# Reading an antibody interface with Stage V sporulation protein S

A lysine stands on a helix of the bacterial Stage V sporulation protein S, just past a loop rich in polar residues. With its charged tip and hydrocarbon stem, what does it ask of an antibody Fv, and what do its neighbours ask?

Target sequence: METLKVSSKSNPNKVAGAIVGSLNKNEKLEIQAIGAGAVNQASKALAVARRFLAEEGKDLYAVPGFIEVEIDGETRTGITFRVYLTKKKAE

Starting Fv: VH: QITLKESGPTLVKPTQTLTLTCTFSGFSIDDISVVASWIRQPPGKALEWLASIFIFDSKFNNPSLKSRLTVTKDTSKNQVVLTMTNMDPVDTATYYCARSVWGFVSDIDFDIWGQGTLVTVSS VL: DIQMTQSPSSLSTSVGDRVTITCRASQDISSYLAWYQQKPGKAPKLLIYAADSLHSGVASRFSGSGSGTDFTFTISSLQPEDVATYFCQQYDDFPYTFGQGTKLEIK

Folding the sequences together gives this model.
Amino acid sequence: METLKVSSKSNPNKVAGAIVGSLNKNEKLEIQAIGAGAVNQASKALAVARRFLAEEGKDLYAVPGFIEVEIDGETRTGITFRVYLTKKKAE
Amino acid sequence: QITLKESGPTLVKPTQTLTLTCTFSGFSIDDISVVASWIRQPPGKALEWLASIFIFDSKFNNPSLKSRLTVTKDTSKNQVVLTMTNMDPVDTATYYCARSVWGFVSDIDFDIWGQGTLVTVSS
Amino acid sequence: DIQMTQSPSSLSTSVGDRVTITCRASQDISSYLAWYQQKPGKAPKLLIYAADSLHSGVASRFSGSGSGTDFTFTISSLQPEDVATYFCQQYDDFPYTFGQGTKLEIK
Repeated sequence: METLKVSSKSNPNKVAGAIVGSLNKNEKLEIQAIGAGAVNQASKALAVARRFLAEEGKDLYAVPGFIEVEIDGETRTGITFRVYLTKKKAE
Repeated sequence: QITLKESGPTLVKPTQTLTLTCTFSGFSIDDISVVASWIRQPPGKALEWLASIFIFDSKFNNPSLKSRLTVTKDTSKNQVVLTMTNMDPVDTATYYCARSVWGFVSDIDFDIWGQGTLVTVSS
Repeated sequence: DIQMTQSPSSLSTSVGDRVTITCRASQDISSYLAWYQQKPGKAPKLLIYAADSLHSGVASRFSGSGSGTDFTFTISSLQPEDVATYFCQQYDDFPYTFGQGTKLEIK
């Protein structure tokens, strides 16, 4: 499963492009975000990716989870989104 | 060392189709962290973003030029191709390709540009 | 489309002076703003990304600040090699858009 790391400075439109590209290849992707700002950008990117996928008759869903990451010798808890490609529902 | 180089015709007649190729050296356009873009600059005027292409051909075009633009990539040749239909003298500009790099720590837009190629549209 | 309004359109000042250029977005673009330097006949060169982050290899006299709609680019002490046109660019939303540029000259 490909992993996309997102920061508080990540551009949601660029991340959305990467999400769409990865889902179209592998049908699944994991996004990792550490801190509230990064989670915000990841959530926005998922919303933007849905608009792009809708033009292709597709959609996505995401399952949140936790991850522990070591930064500068300290363990930090981050958020993951496991993202799955799906077909766009009629209606 | 990463370089981008634009290639294609420098003179095009009105109504013709322009095809420009951007060749990447020292870096793979198949990298998920990379966005390849086309930007143009009419003489003495501001830069105008044309299109961006992500891995697996996910594409975003400037809506002002929407149906005229096609952007594709050939990962086997490490190239990105811009096709622009129905050229007009107002499309005379220097055409650049550029990359954007995305990463966990930073998000860097248009950090490397090609040298540009001047395309003149005249009868 | 997000309009980027740059000010001033041109500026003439002396070596060693502090230079300030402003850029205003027509809507909130957070910090998704870059600054470029362009010399005649050359491609743009990235100086600042994410509004305030200095790109690798760029001299420390260049800086950026701001968020939301109002952004500032500063050269702390103008050098002769800084003569160029400077552009801001937003990358918050498509279409990406550029300011009209500020032509910087030495008096």

All structures and outcomes here come from computation, and none from experiment. Numbering is sequential along each chain. Each variant is built on, and compared with, the best design so far, called the incumbent.

## Heavy-chain Phe56→His + light-chain Tyr91→Trp

What follows from exchanging rings in CDR-H2 and CDR-L3?

Prediction: Predicted affinity increases greatly, and this variant becomes the incumbent. The starting Fv cannot be placed reliably on the target. Now heavy-chain His56 hydrogen-bonds to target Glu2 and rests against Gly21 and Lys25, while light-chain Trp91 lies against target Asn11 and makes a backbone hydrogen bond to it. Histidine offers polar bonding that phenylalanine cannot, but neither edit can be credited alone.

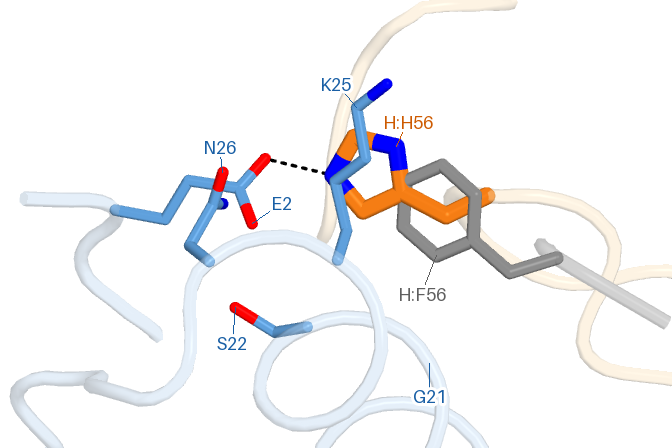
Heavy-chain Phe56→His beside target Glu2, Gly21 and Lys25, with the old side chain gray, the new one orange and target residues blue. Only one of the repeated predictions is pictured each time, with dashes for its possible hydrogen bonds; the text follows the consensus of the predictions, so the two can differ.

## Light-chain Tyr96→His

Does a smaller ring matter here in CDR-L3?

Prediction: Predicted binding is essentially unchanged, so the incumbent stays. Histidine settles against target Lys14, the helix lysine, which tyrosine only grazes. However, heavy-chain Val35 and Asp107 lose contacts with that lysine, including the aspartate's salt bridge, so gain and loss may cancel.

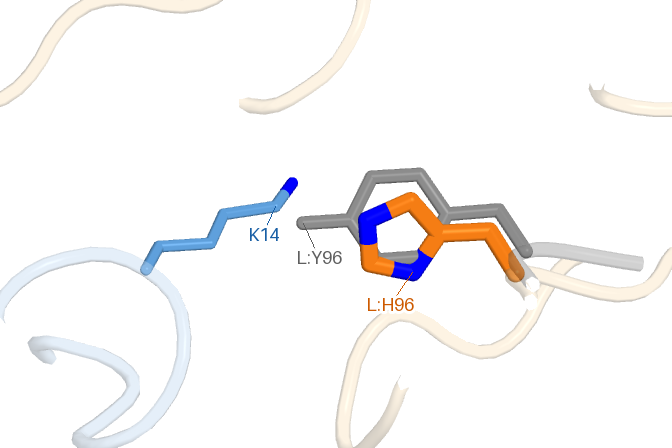
Light-chain Tyr96→His beside target Lys14.

## Heavy-chain Val105→His + Asp109→Tyr

How does CDR-H3 take two new rings?

Prediction: This is a far poorer predicted binder, with no dependable placement. In the incumbent, heavy-chain Val105 makes a backbone hydrogen bond to target Ser7, and heavy-chain Asp109 forms a salt bridge with target Lys14. Removing that charge pair is a plausible cause, though the histidine may contribute.

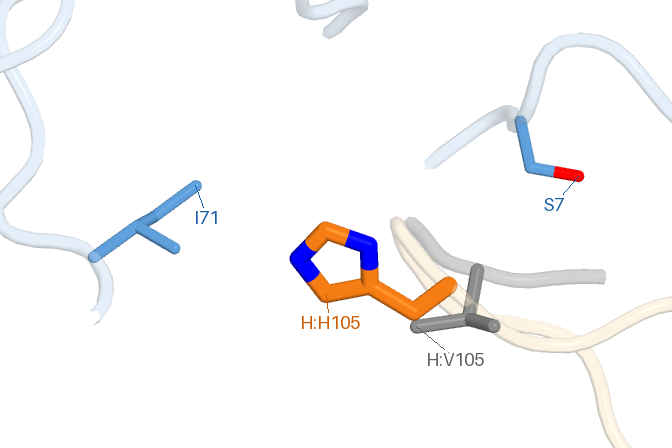
Heavy-chain Val105→His near target Ser7 and Ile71.

## Light-chain Tyr32→Leu

What happens when this CDR-L1 ring becomes aliphatic?

Prediction: Predicted affinity decreases. Tyrosine lies along target Ser10 and Asn11, hydrogen-bonding to the Ser10 backbone and to Gln41. Leucine, with neither ring nor hydroxyl, keeps only the Asn11 contact, and heavy-chain Val35 leaves target Lys14. A new salt bridge between light-chain Asp52 and target Lys9 apparently cannot compensate.

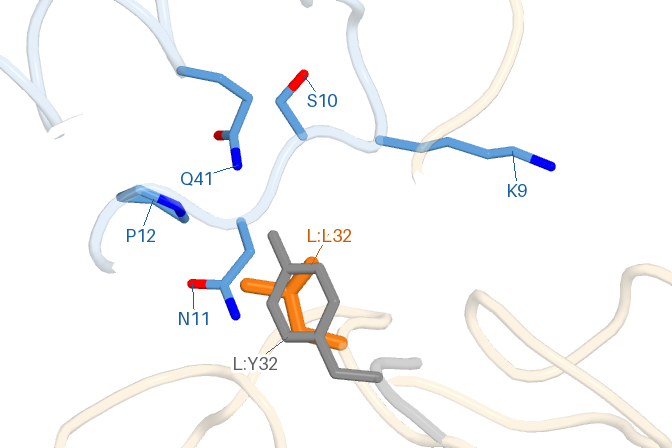
Light-chain Tyr32→Leu near target Ser10, Asn11 and Gln41.

## Heavy-chain Ile32→Pro + Trp102→Arg

What do proline in CDR-H1 and arginine in CDR-H3 do together?

Prediction: Predicted binding is sharply reduced, and no reliable complex emerges. Both original residues touch target Leu4; the tryptophan also covers target Lys14 and Ala18 and hydrogen-bonds to the Lys5 backbone. Arginine probably suits this lysine-flanked hydrophobic patch poorly, and proline may distort its own loop.

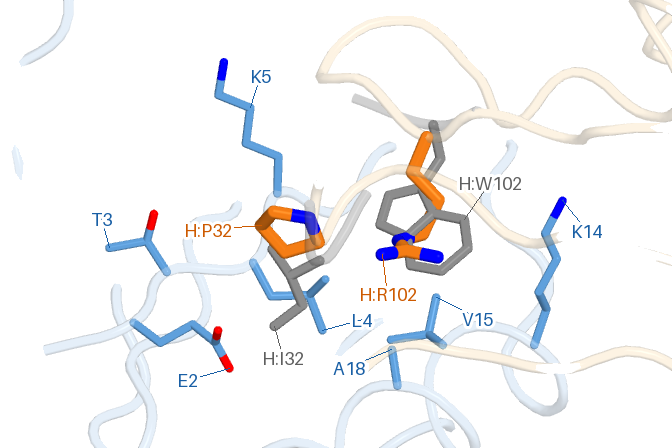
Heavy-chain Ile32→Pro + Trp102→Arg near target Leu4, Lys5, Lys14 and Ala18.

## Light-chain Phe94→Ile

What if a branched side chain replaces this CDR-L3 ring?

Prediction: Predicted affinity holds about level, and the edit is not kept. Phenylalanine only brushes target Asn13, and isoleucine makes no lasting contact, suggesting a peripheral position. Elsewhere, light-chain Tyr32 trades target Ser10 for Pro12, and heavy-chain Asp107 loses its packing against target Lys14.

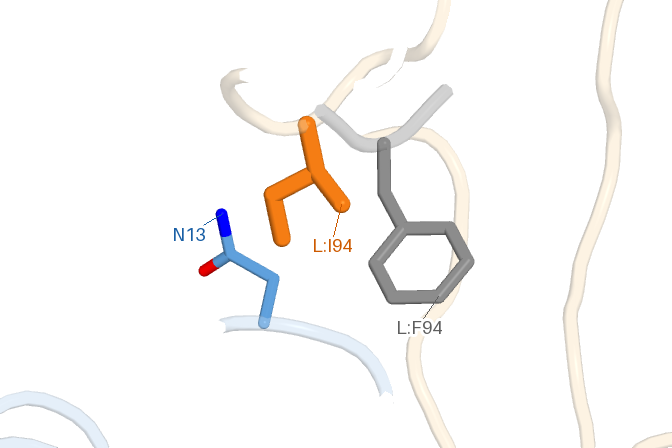
Light-chain Phe94→Ile beside target Asn13.

## Heavy-chain Ile32→Phe

How does a larger hydrophobic residue fare in CDR-H1?

Prediction: Predicted affinity decreases steeply. Isoleucine contacts only target Leu4, whereas phenylalanine also reaches Glu2, Thr3, Ser22 and Leu29. Heavy-chain Val35, meanwhile, loses target Lys14. The contacts do not readily explain so large a drop, although the ring may crowd the interface.

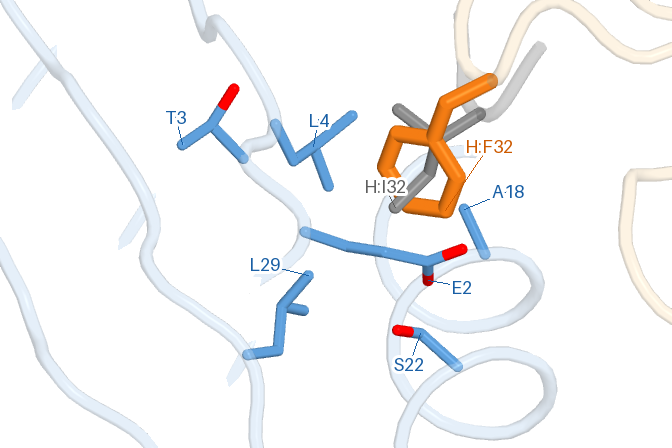
Heavy-chain Ile32→Phe among target Glu2, Thr3, Leu4, Ser22 and Leu29.

## Light-chain Tyr32→Asp + Asp92→Tyr

What if a tyrosine and an aspartate trade places?

Prediction: The variant is a poorer predicted binder. Light-chain Asp32 keeps none of the tyrosine's contacts with target Ser10, Asn11 and Gln41. Light-chain Tyr92 merely skims target Asn11, where the aspartate makes backbone hydrogen bonds to Asn11 and Asn13. Either loss could account for the decline.

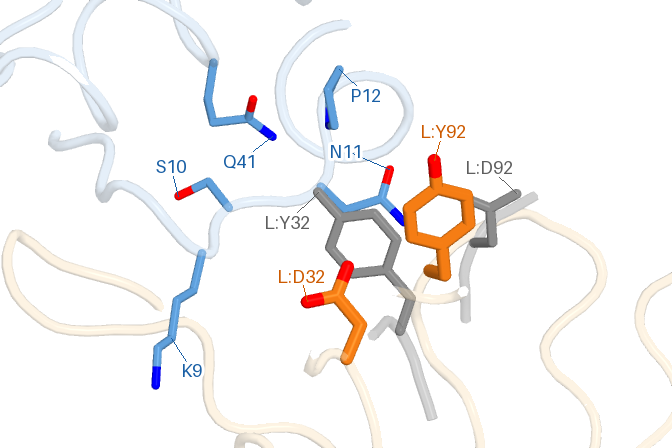
Light-chain Tyr32→Asp + Asp92→Tyr near target Ser10, Asn11 and Gln41.

## Heavy-chain Gly103→Trp

What comes of turning the smallest residue into the largest in CDR-H3?

Prediction: Predicted binding is greatly reduced. Glycine lightly touches target Lys5, Val6 and Ser7, while the tryptophan variant has no trustworthy placement. There is probably too little room for an indole ring.

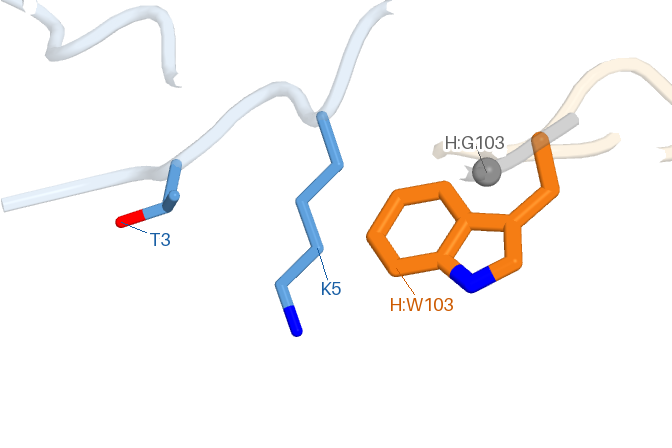
Heavy-chain Gly103→Trp near target Thr3 and Lys5.

## Heavy-chain Ile32→Val + Trp102→Asn

What is the effect of shrinking both side chains?

Prediction: Predicted affinity decreases. Valine preserves the contact with target Leu4, but asparagine only grazes target Leu4, Lys5, Lys14 and Val15. Losing the tryptophan's broad face and hydrogen bond seems the likelier cause, though the edits are not separated.

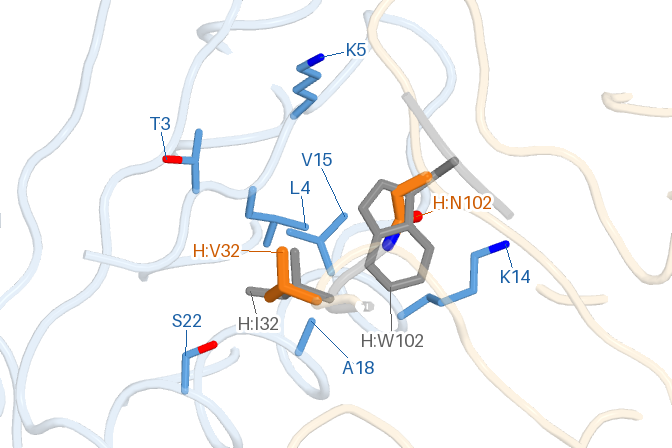
Heavy-chain Ile32→Val + Trp102→Asn near target Leu4, Lys5, Lys14 and Val15.

## Heavy-chain Gly103→Pro + light-chain Tyr32→Phe

How does a stiffer CDR-H3 combine with one less hydroxyl in CDR-L1?

Prediction: The pair gives a much poorer predicted binder, whose position on the target is uncertain. Proline may forbid a backbone shape needed beside target Lys5, and phenylalanine cannot make tyrosine's side-chain hydrogen bonds around target Ser10 and Gln41. Their shares of the loss are unknown.

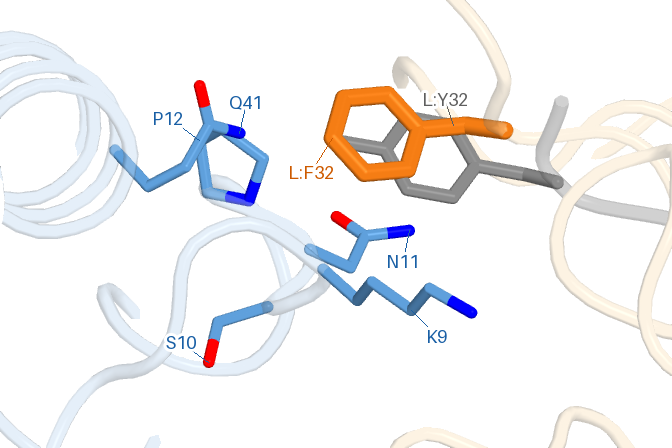
Light-chain Tyr32→Phe near target Ser10, Asn11 and Gln41.

## Light-chain Asp92→Gln

Does charge matter at this CDR-L3 position?

Prediction: Predicted binding is about the same, and the incumbent stands. Glutamine retains both backbone hydrogen bonds to target Asn11 and Asn13. The main chain appears to do the work, although those bonds disappear in the earlier variant carrying tyrosine here.

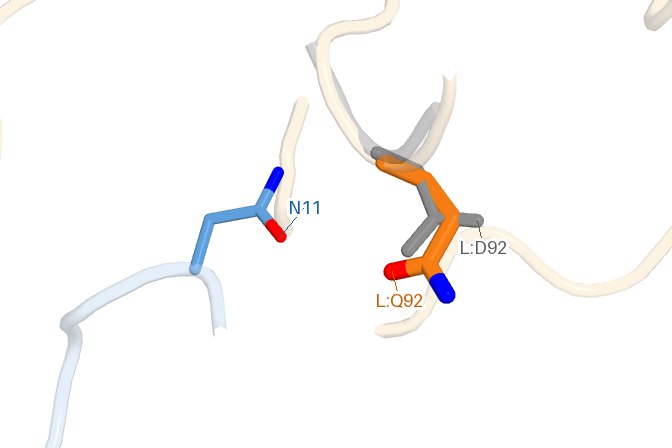
Light-chain Asp92→Gln beside target Asn11.

## Light-chain Ser53→Phe

What does a ring do in place of this CDR-L2 hydroxyl?

Prediction: Predicted affinity hardly moves, so serine stays. Its hydrogen bond to target Lys9 gives way to packing against the same lysine, perhaps a fair exchange. Heavy-chain Asp107 also loses a hydrogen bond to target Ser10, without evident net cost.

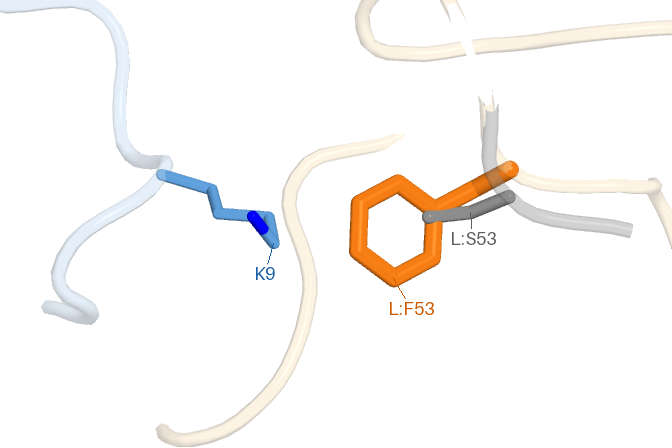
Light-chain Ser53→Phe beside target Lys9.

## Heavy-chain Ser58→Tyr

And what does a ring do in place of a CDR-H2 serine?

Prediction: Predicted binding is greatly improved, making this the new incumbent. Serine hydrogen-bonds to the backbone of target Gly17; tyrosine instead lies across Gly17, Val20 and Gly21. Heavy-chain Ile55 also gains contact with target Ser22. Glycines leave a helix face open, which probably lets a flat ring sit close.

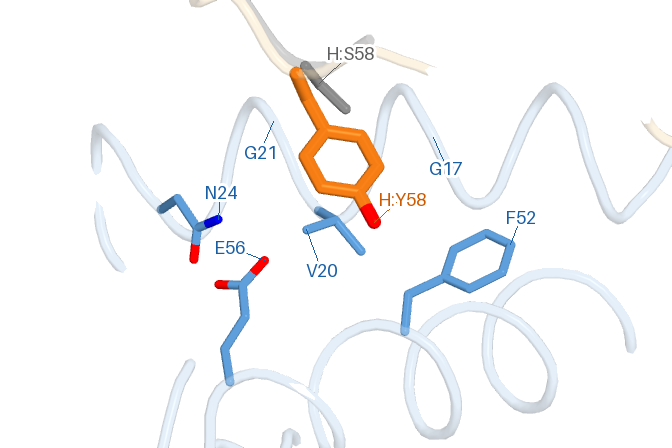
Heavy-chain Ser58→Tyr near target Gly17, Val20, Gly21 and Phe52.

## Heavy-chain Gly103→Asp

How does an acid fare at this CDR-H3 glycine?

Prediction: Predicted affinity increases, and the edit joins the incumbent. Like glycine, aspartate only brushes target Lys5, Val6 and Ser7, while heavy-chain Asp107 loses its hydrogen bond to target Ser10 and its packing against Lys14. These contacts do not explain the gain; longer-range attraction to the target's lysines is one possibility.

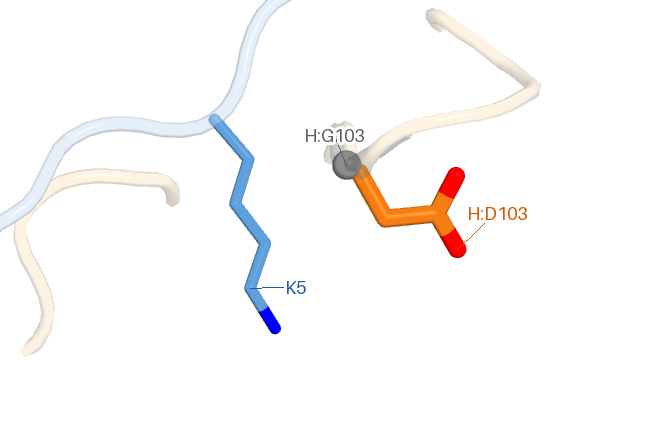
Heavy-chain Gly103→Asp beside target Lys5.

## Heavy-chain Val105→Ser

What if this CDR-H3 side chain becomes small and polar?

Prediction: Predicted binding is effectively unchanged, and valine remains. In the current setting, either residue makes only glancing contact with target Ser7 and Lys9, so little seems to depend on the choice between them.

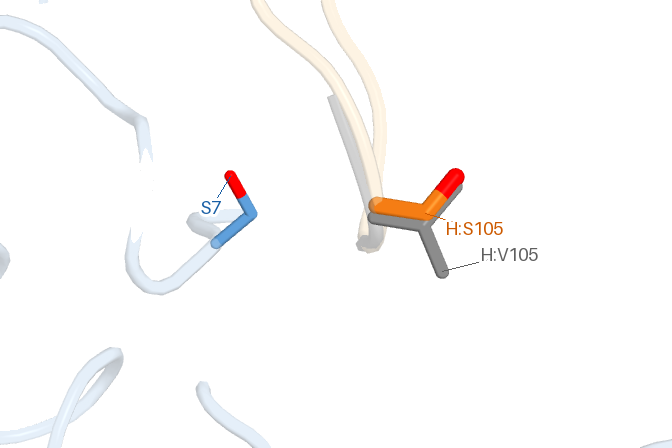
Heavy-chain Val105→Ser beside target Ser7.

## Heavy-chain Phe104→Tyr + light-chain Tyr96→Lys

What results from adding a hydroxyl to CDR-H3 and a positive charge to CDR-L3?

Prediction: The variant is a comparable predicted binder, and neither edit is kept. Heavy-chain Tyr104 still meets target Lys5, Gln32 and Ile34, gaining a hydrogen bond to Gln32 but losing Val69. Light-chain Lys96 brings a like charge near target Lys14. New packing, of heavy-chain Asp107 against target Lys14 and light-chain Phe94 against target Asn13, may help offset any repulsion.

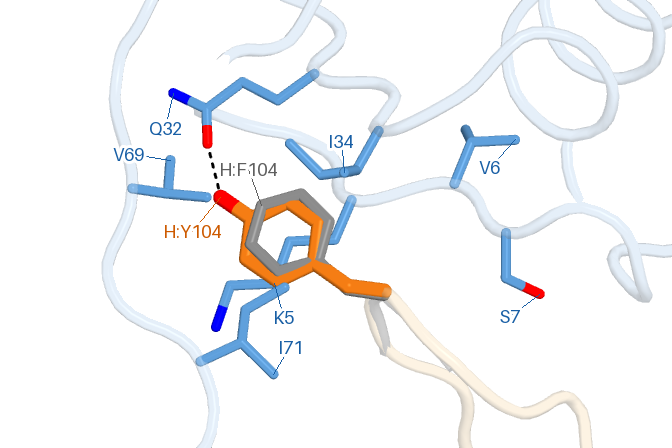
Heavy-chain Phe104→Tyr near target Lys5, Gln32, Ile34 and Val69.

## Heavy-chain Trp102→Tyr + light-chain Tyr32→His

What happens when both positions take smaller aromatic rings?

Prediction: Predicted affinity decreases greatly. Heavy-chain Tyr102 keeps target Leu4 and Lys14 but loses Ala18 and the hydrogen bond to the Lys5 backbone. Light-chain His32 only skims target Pro12 and Gln41, without either of tyrosine's hydrogen bonds. Aromatic character alone seems insufficient at one or both positions.

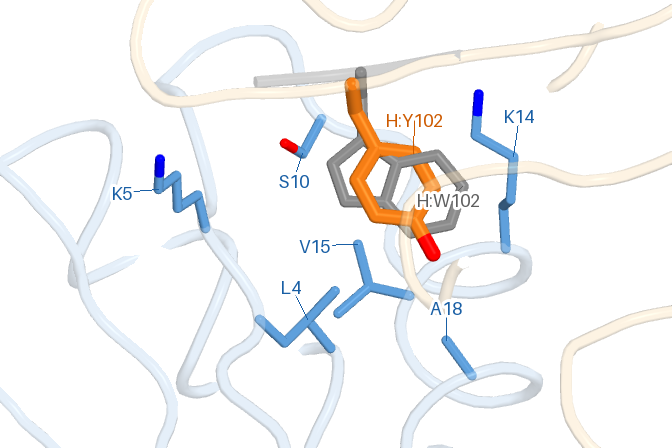
Heavy-chain Trp102→Tyr near target Leu4, Lys5, Lys14 and Ala18.

## Heavy-chain Phe56→His + Ser58→Tyr + Gly103→Asp + light-chain Tyr91→Trp

The best design overall carries these four edits and is a far better predicted binder than the start.

Final Fv: VH: QITLKESGPTLVKPTQTLTLTCTFSGFSIDDISVVASWIRQPPGKALEWLASIFIHDYKFNNPSLKSRLTVTKDTSKNQVVLTMTNMDPVDTATYYCARSVWDFVSDIDFDIWGQGTLVTVSS VL: DIQMTQSPSSLSTSVGDRVTITCRASQDISSYLAWYQQKPGKAPKLLIYAADSLHSGVASRFSGSGSGTDFTFTISSLQPEDVATYFCQQWDDFPYTFGQGTKLEIK

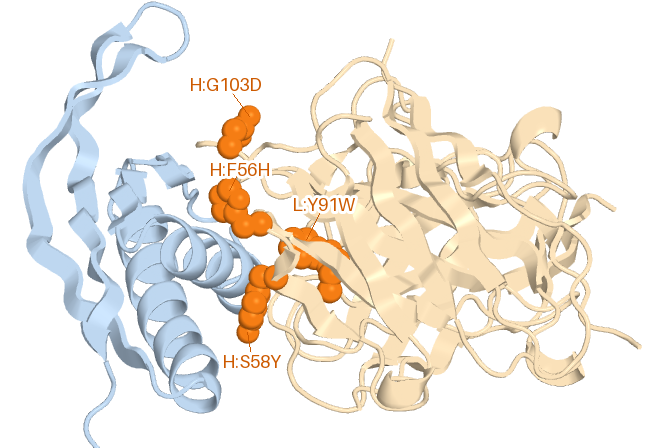
The whole final complex, with the target pale blue, the binder pale orange and side chains that differ from the start as orange spheres.

So what does this target want? The predictions favor tryptophan at heavy-chain 102 across target Leu4, Lys14 and Ala18, tyrosine at heavy-chain 58 over the helix glycines, and tyrosine at light-chain 32 between target Ser10 and Gln41. Heavy-chain His56 and light-chain Trp91 are favored as a pair, and heavy-chain Phe54 and Phe104 supply further rings against the target's helix and strands.

They also favor acids near the target's lysines. Heavy-chain Asp107 and Asp109 form modelled salt bridges with target Lys14, and heavy-chain Asp103 helps without a firm partner. Light-chain 53, 92, 94 and 96 and heavy-chain 105 each tolerate a single edit without predicted gain.

The predictions disfavor bulky rings at heavy-chain 32 and 103, and leucine at light-chain 32. Paired edits also caution against replacing heavy-chain Trp102 or Asp109 and against proline at heavy-chain 32 or 103.